# Reading the interface between an antibody Fv and RelE

The starting design is an antibody Fv modelled against a largely helical patch of the addiction module toxin RelE.

Target: MHIISRTKILQAQRDFTDCSGALEQWYRLTKRVQWQNFAEVKACFPAVDKVGDKYVFDVGGNKLRLIAAIHFNTGKVFVRAVMTHKAYDRGDWK

Starting design: VH: EVQLVESGGGVVQPGRSLRLSCAASEFTSDLYLDHWVRQAPGKGLEWVALIFEFINFIYYADSVKGRFTISRDNSKNTLYLQMNSLRAEDTAVYYCARWQLRVSPDDYPSEVWGQGTTVTVSS VL: EIVMTQSPAFMSATPGDKVNISCKASQDIGVFVNWYQQKPGEAAIFIIQEANKLQPGISPRFSGSGYGTDFTLTINNIESEDAAYYFCLQILHLPRTFGGGTKVEIK

Predicted starting complex, target first:
Amino acid sequence: MHIISRTKILQAQRDFTDCSGALEQWYRLTKRVQWQNFAEVKACFPAVDKVGDKYVFDVGGNKLRLIAAIHFNTGKVFVRAVMTHKAYDRGDWK
Amino acid sequence: EVQLVESGGGVVQPGRSLRLSCAASEFTSDLYLDHWVRQAPGKGLEWVALIFEFINFIYYADSVKGRFTISRDNSKNTLYLQMNSLRAEDTAVYYCARWQLRVSPDDYPSEVWGQGTTVTVSS
Amino acid sequence: EIVMTQSPAFMSATPGDKVNISCKASQDIGVFVNWYQQKPGEAAIFIIQEANKLQPGISPRFSGSGYGTDFTLTINNIESEDAAYYFCLQILHLPRTFGGGTKVEIK
């Protein structure tokens, strides 16, 4: 997938240093694959959830939520936000 | 095309151990999921375990969790299933299967199965 | 875990028939069901991906349909070599779960 953008991942790695390795792993795997549907995403990240038109990844052993839009037809992943699970539960990503 | 060949099946007593092997005929992309699936005599297929080594992910069916261990030796291109504390209900033909992840838009997803190896657990 | 209910368990067909095999999922799984053919003593063969995607090298007499919870494998103009066990598999959630299988015999 073409990830838009690495800048948001780098910023999240600085903001959440204890999850930096998990965010790097998410980035490296996602960059290598060409998902065509949700089942392929879930094969790579079994805890991923689809909420409306967004995909919510569990990163760092349930510490973070990475929220993305995925355009399967163009092979693009748009990183919308990375936040704590508490911030996510409050609906701060909406 | 990848071919998978299982070995290591046999007749063992309850409580004993057995290790199954699944040799792959060629190397592919490092992005694949390997599975063990079994079929008891006169019954349907049961999914047993999976390994996705790239992310260090392993998952077991509840029926085998704590007794079976899935692993790989990449230098031998071989998948293993270590089966401990075997029970009569573990009697089955065991298949390995490989699902290749898509790494380019032109990839066709493929899943290949071995011919199976028979494990019989009886006293 | 998702239960896949497959029917019929057995059927007998005459060469040239159209055969339908049903799988029902206990919850919505979108298109995320695969179909397999298994002849006695042989490895299962992957025939249909994601409800309706025919695999390369599989006869176009095979087709799949369905969405959500109800899925169908169709064999048009059935031939004697199609005598086999057929299974569905849901691929969306862990553990992956199989249907109980359908034995197809040809008269």

Numbering is sequential along each chain. Binder residues carry VH or VL; all others belong to the target. VH Leu31, Phe52, Phe54 and Ile55 gather around the target's Leu29. Salt bridges join VH Asp30 to Arg32 and VH Arg102 to Glu40, while the light chain lies along the stretch from Asn37 to Pro46.

Every structure and outcome here is computed rather than measured. Each round starts from the parent sequence, the best design so far, and its swaps are discarded unless stated otherwise.

## Round 1: VH Phe54Gly, Phe57Glu, Tyr108Ser; VL Leu92Gln

Do these four swaps compromise predicted binding?

Result: Yes, severely.

The variant cannot be placed reliably. In the parent, VH Phe54 covers Leu29, VH Phe57 meets Pro46, and VL Leu92 touches Phe38 and Lys42. Removing so much hydrophobic surface at once may be the cause.

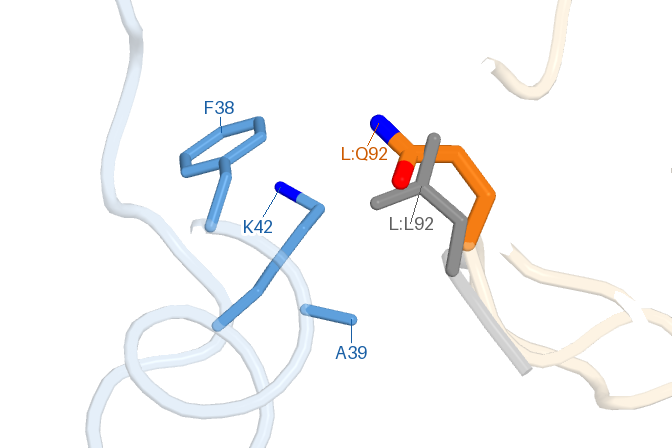
VL Leu92Gln overlaid on the parent's pose, with the old side chain gray, the new one orange, and target Phe38, Ala39 and Lys42 blue. These views use one predicted model apiece and draw its polar contacts as dashes; the description keeps to bonds found in a majority of the models.

## Round 2: VH Trp99Phe; VL Phe32Ile

Up, down or flat: modelled binding after this pair?

Result: Flat.

VH Phe99 still rests on Ala43, and VL Ile32 on Phe38 and Ala39. Smaller hydrophobic side chains seem able to do the same jobs.

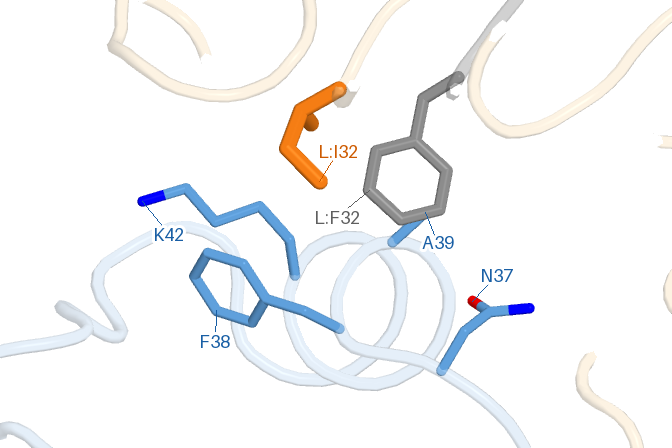
VL Phe32Ile beside target Phe38 and Ala39.

## Round 3: VH Ile55Trp; VL Glu50Ser

Which way do these swaps shift predicted affinity?

Result: Neither way; it is about unchanged.

VH Trp55 leaves Leu29 but reaches Trp26, Phe45 and Val59. The VL swap gives up a hydrogen bond to Asn37 while removing a negative charge near Glu40. Gains and losses may cancel.

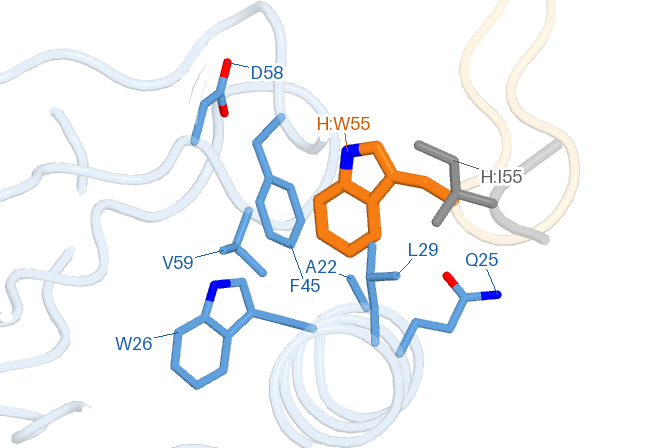
VH Ile55Trp among target Gln25, Trp26, Leu29, Phe45 and Val59.

## Round 4: VH Leu31Glu, Arg102Lys

What is the expected outcome of this pair?

Result: Probably much weaker binding.

No dependable pose emerges. VH Glu31 puts a charge where leucine lay against Leu29 and Arg32, and lysine may not reproduce the hold of VH Arg102 on Gln34, Gln36 and Glu40. Either could be responsible.

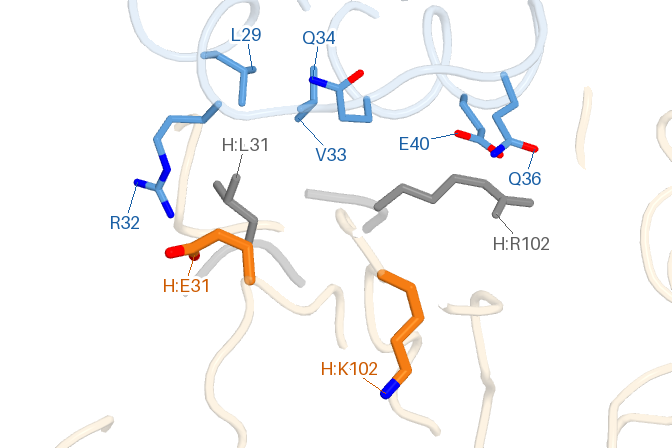
VH Arg102Lys and Leu31Glu overlaid on the parent's pose, near target Leu29, Arg32, Gln34 and Glu40.

## Round 5: VH Pro109Val; VL Arg96Tyr

Does modelled binding suffer from these swaps?

Result: No, it strengthens, and both join the parent sequence.

Neither old residue has a steady target contact, VH Val109 gains none, and VL Tyr96 only grazes Pro46, so direct contacts explain little. In the new parent, VH Phe54 spans Arg28, Leu29 and Arg32, and the VL Leu92 backbone hydrogen-bonds to Lys42.

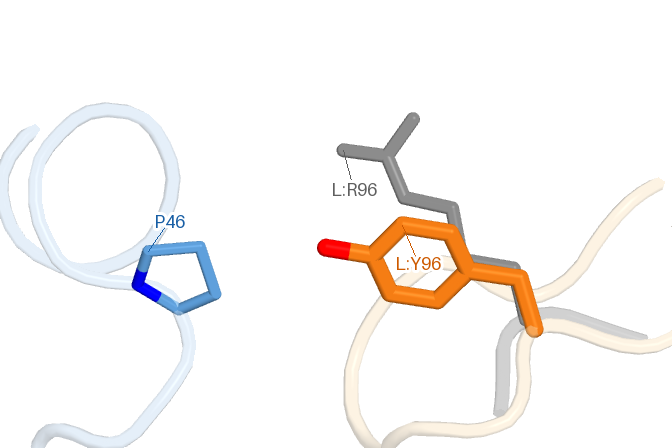
VL Arg96Tyr near target Pro46, with the earlier binder overlaid on the variant's pose.

## Round 6: VH Ile55Tyr, Leu101Ile

Does predicted binding go up, go down or stay flat?

Result: Down.

VH Tyr55 keeps Leu29 and Phe45 and adds Gln25, while VH Ile101 trades Ala43 for Val33. The VL backbone bond to Lys42 disappears, suggesting that the new shapes disturb the fit elsewhere.

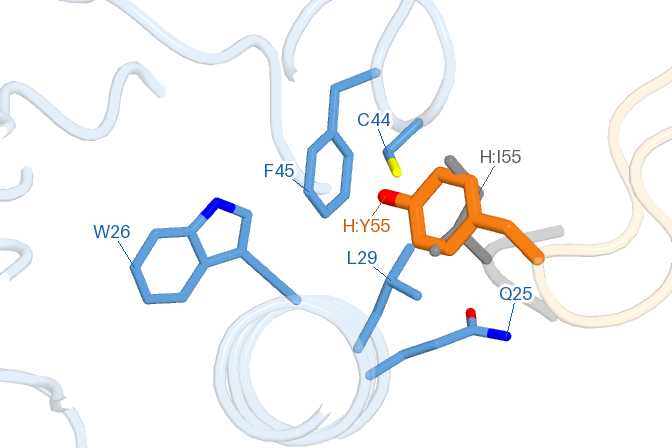
VH Ile55Tyr beside target Gln25, Leu29 and Phe45.

## Round 7: VH Phe54Tyr, Ile55Phe

In which direction does this pair move computed affinity?

Result: Downward.

VH Tyr54 hydrogen-bonds to the Leu29 backbone but loses Arg28 and Arg32. VH Phe55 adds Gln25, and the VL bond to Lys42 goes again. The new contacts apparently fail to repay the losses.

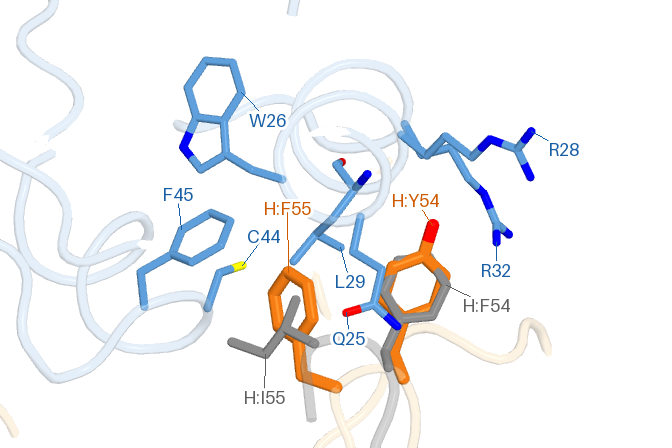
VH Ile55Phe and Phe54Tyr near target Gln25, Arg28, Leu29 and Arg32.

## Round 8: VH Ser29Lys, Asp30Ser, Leu33Tyr; VL Lys53Ser

What should we expect from these four swaps?

Result: Probably greatly diminished binding.

The pose becomes uncertain. VH Ser30 cannot form the salt bridge to Arg32, VH Lys29 may repel that arginine, and VH Tyr33 may crowd Ala43 and Pro46. Their effects cannot be separated.

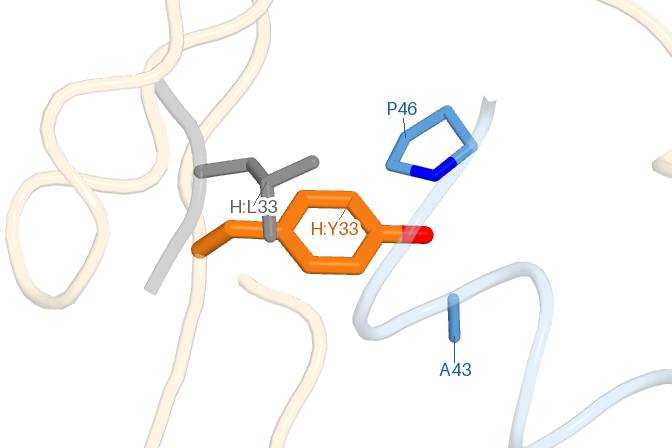
VH Leu33Tyr beside target Ala43 and Pro46.

## Round 9: VH Asp30Ile; VL Leu92Phe

Is predicted binding compromised by this pair?

Result: Yes, it weakens.

VH Ile30 loses the Arg32 salt bridge, and VL Phe92 leans on Lys42 without the backbone bond. Giving up these polar links plausibly costs more than the added packing returns.

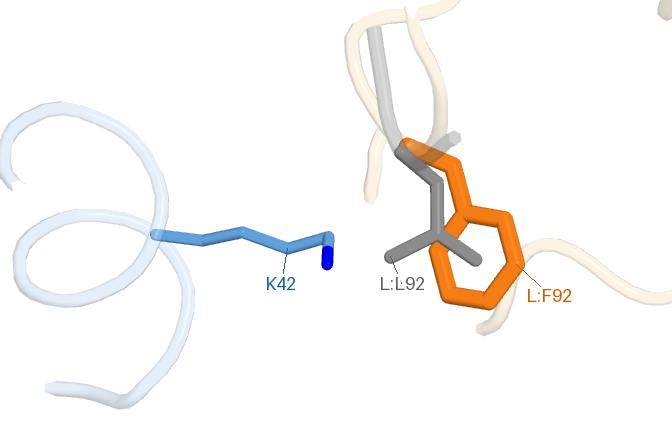
VL Leu92Phe next to target Lys42.

## Round 10: VH Phe52Trp; VL Phe32Ser

Up, down or flat: computed binding after these swaps?

Result: Down.

VH Trp52 hydrogen-bonds to the Cys44 backbone, but VH Leu31 and VH Ile55 come off Leu29. VL Ser32 merely brushes Ala39, where phenylalanine covered Phe38, Ala39 and Lys42. Both patches seem less well covered.

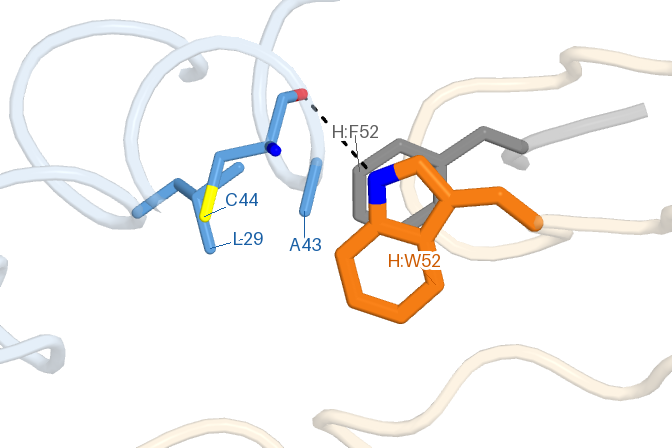
VH Phe52Trp beside target Leu29, Ala43 and Cys44.

## Round 11: VH Phe52Tyr; VL Leu92Ile

Which way does predicted affinity move with this pair?

Result: Sharply downward.

Although both swaps look conservative, no reliable placement is found. The VH Tyr52 hydroxyl may fit poorly against Leu29 and Cys44, or branching near the VL Ile92 backbone may upset the bond to Lys42.

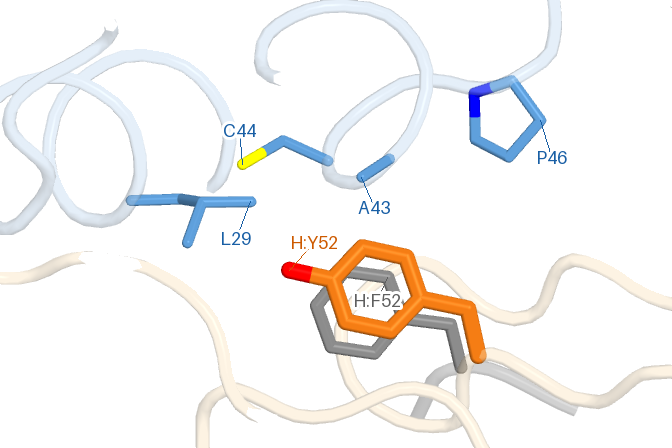
VH Phe52Tyr near target Leu29, Cys44 and Pro46.

## Round 12: VH Ser29Phe, Phe54Trp

What outcome is expected from these larger side chains?

Result: Probably diminished binding.

VH Phe29 finds no steady partner, and VH Trp54 keeps Leu29 but loses Arg28 and Arg32. VH Ile55 also leaves Leu29, and the VL bond to Lys42 breaks. Extra bulk may unsettle the neighbours.

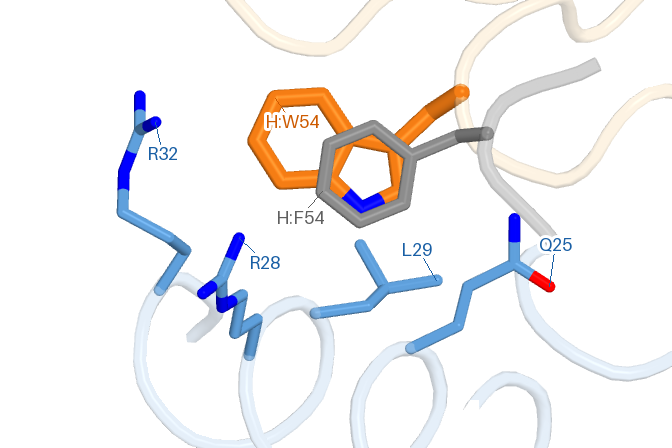
VH Phe54Trp beside target Arg28, Leu29 and Arg32.

## Round 13: VH Phe57Glu; VL Leu92Lys

Do these charged residues compromise modelled binding?

Result: Yes, it falls.

VH Glu57 gives up Pro46. VL Lys92 keeps the backbone bond to Lys42, but brings a positive charge near that lysine, which may be unfavorable.

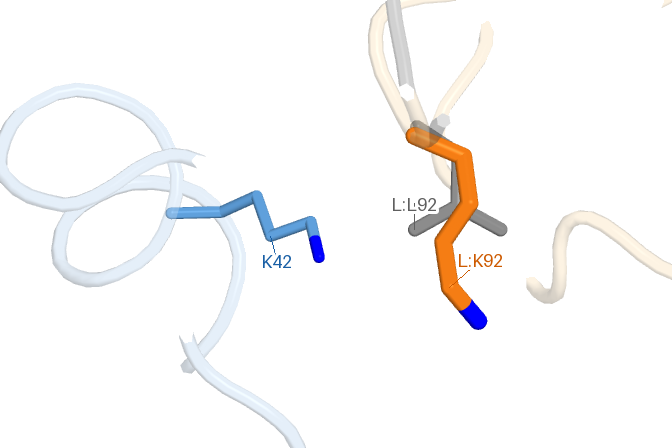
VL Leu92Lys next to target Lys42.

## Round 14: VH Phe57Glu, Val103Thr; VL Phe32Leu, Leu92Asn

Is predicted binding up, down or flat after these four swaps?

Result: Up, and all four enter the parent sequence.

VL Leu32 still covers Phe38, Ala39 and Lys42, and uncharged VL Asn92 keeps the backbone bond. VH Glu57 again loses Pro46, and VH Thr103 loses a backbone bond with Gln34. New hydrogen bonds may outweigh this: VH Ile55 to Gln25, VL Gln49 to Asn37, and VL Glu50 to the Phe38 backbone. No single swap can take the credit.

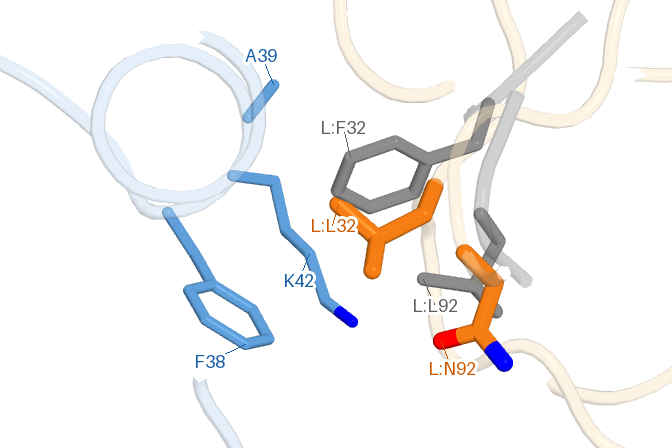
VL Phe32Leu and Leu92Asn beside target Phe38, Ala39 and Lys42.

## Round 15: VH Asp30Glu, Phe52Trp

In which direction do these swaps shift modelled affinity?

Result: Steeply downward.

VH Glu30 keeps its charge yet loses the Arg32 salt bridge, suggesting that length matters. VH Trp52 retains Leu29 and Cys44, but the bond from the VH Ile55 backbone to Gln25 is lost.

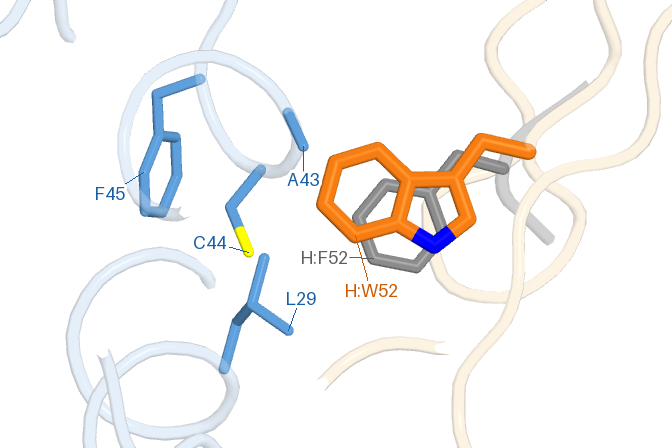
VH Phe52Trp near target Leu29, Cys44 and Phe45.

## Round 16: VH Leu31Pro, Phe54Leu

What is the expected effect of this pair?

Result: Probably far weaker binding.

VH Pro31 and VH Leu54 only skim the surface around Leu29 and Arg32. The Arg32 salt bridge and the Gln25 bond both vanish, perhaps because proline reshapes its loop or leucine cannot replace a broad ring.

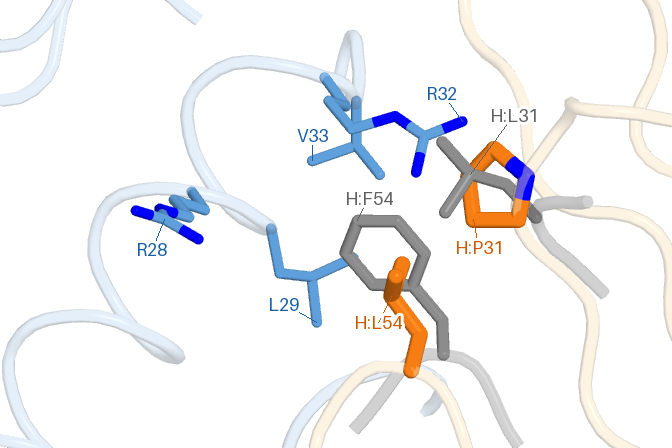
VH Phe54Leu and Leu31Pro near target Arg28, Leu29, Arg32 and Val33.

## Round 17: VH Ser29Asn, Trp99Tyr

Do these swaps compromise predicted binding?

Result: No, they strengthen it, and both are kept.

VH Tyr99 rests on Ala43 as tryptophan did, and VH Asn29, like serine, has no steady target contact. These contacts do not explain the gain.

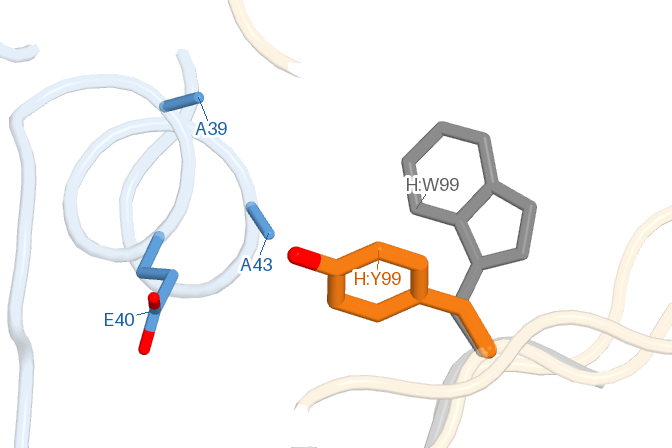
VH Trp99Tyr beside target Ala39, Glu40 and Ala43.

## What RelE wants from a binder

The best design comes from round 17 and is predicted to bind far better than the start. It carries VH Ser29Asn, Phe57Glu, Trp99Tyr, Val103Thr and Pro109Val, with VL Phe32Leu, Leu92Asn and Arg96Tyr.

Final design: VH: EVQLVESGGGVVQPGRSLRLSCAASEFTNDLYLDHWVRQAPGKGLEWVALIFEFINEIYYADSVKGRFTISRDNSKNTLYLQMNSLRAEDTAVYYCARYQLRTSPDDYVSEVWGQGTTVTVSS VL: EIVMTQSPAFMSATPGDKVNISCKASQDIGVLVNWYQQKPGEAAIFIIQEANKLQPGISPRFSGSGYGTDFTLTINNIESEDAAYYFCLQINHLPYTFGGGTKVEIK

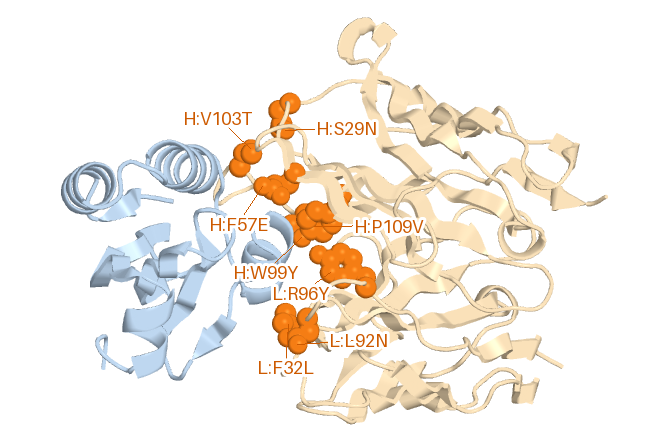
The final complex, with the target pale blue, the binder pale orange and side chains that differ from the start as orange spheres.

Because swaps always come in groups, each positional preference is an inference. The predictions favor a closely fitted hydrophobic cluster of VH Leu31, Phe52, Phe54 and Ile55 over the target's Leu29, Arg32 and Cys44. They also favor keeping both salt bridges, VH Asp30 to Arg32 and VH Arg102 to Glu40.

There is more freedom elsewhere. VH position 99 accepts several aromatic rings over Ala43, VL position 32 accepts several hydrophobic side chains over Phe38 and Ala39, and VH position 57 can do without its ring. At VL position 92, the predictions favor an uncharged residue that preserves the backbone bond to Lys42.

They argue against replacing VH Asp30, even with glutamate, putting charge or proline at VH position 31, and resizing or adding a hydroxyl to either VH Phe52 or VH Phe54.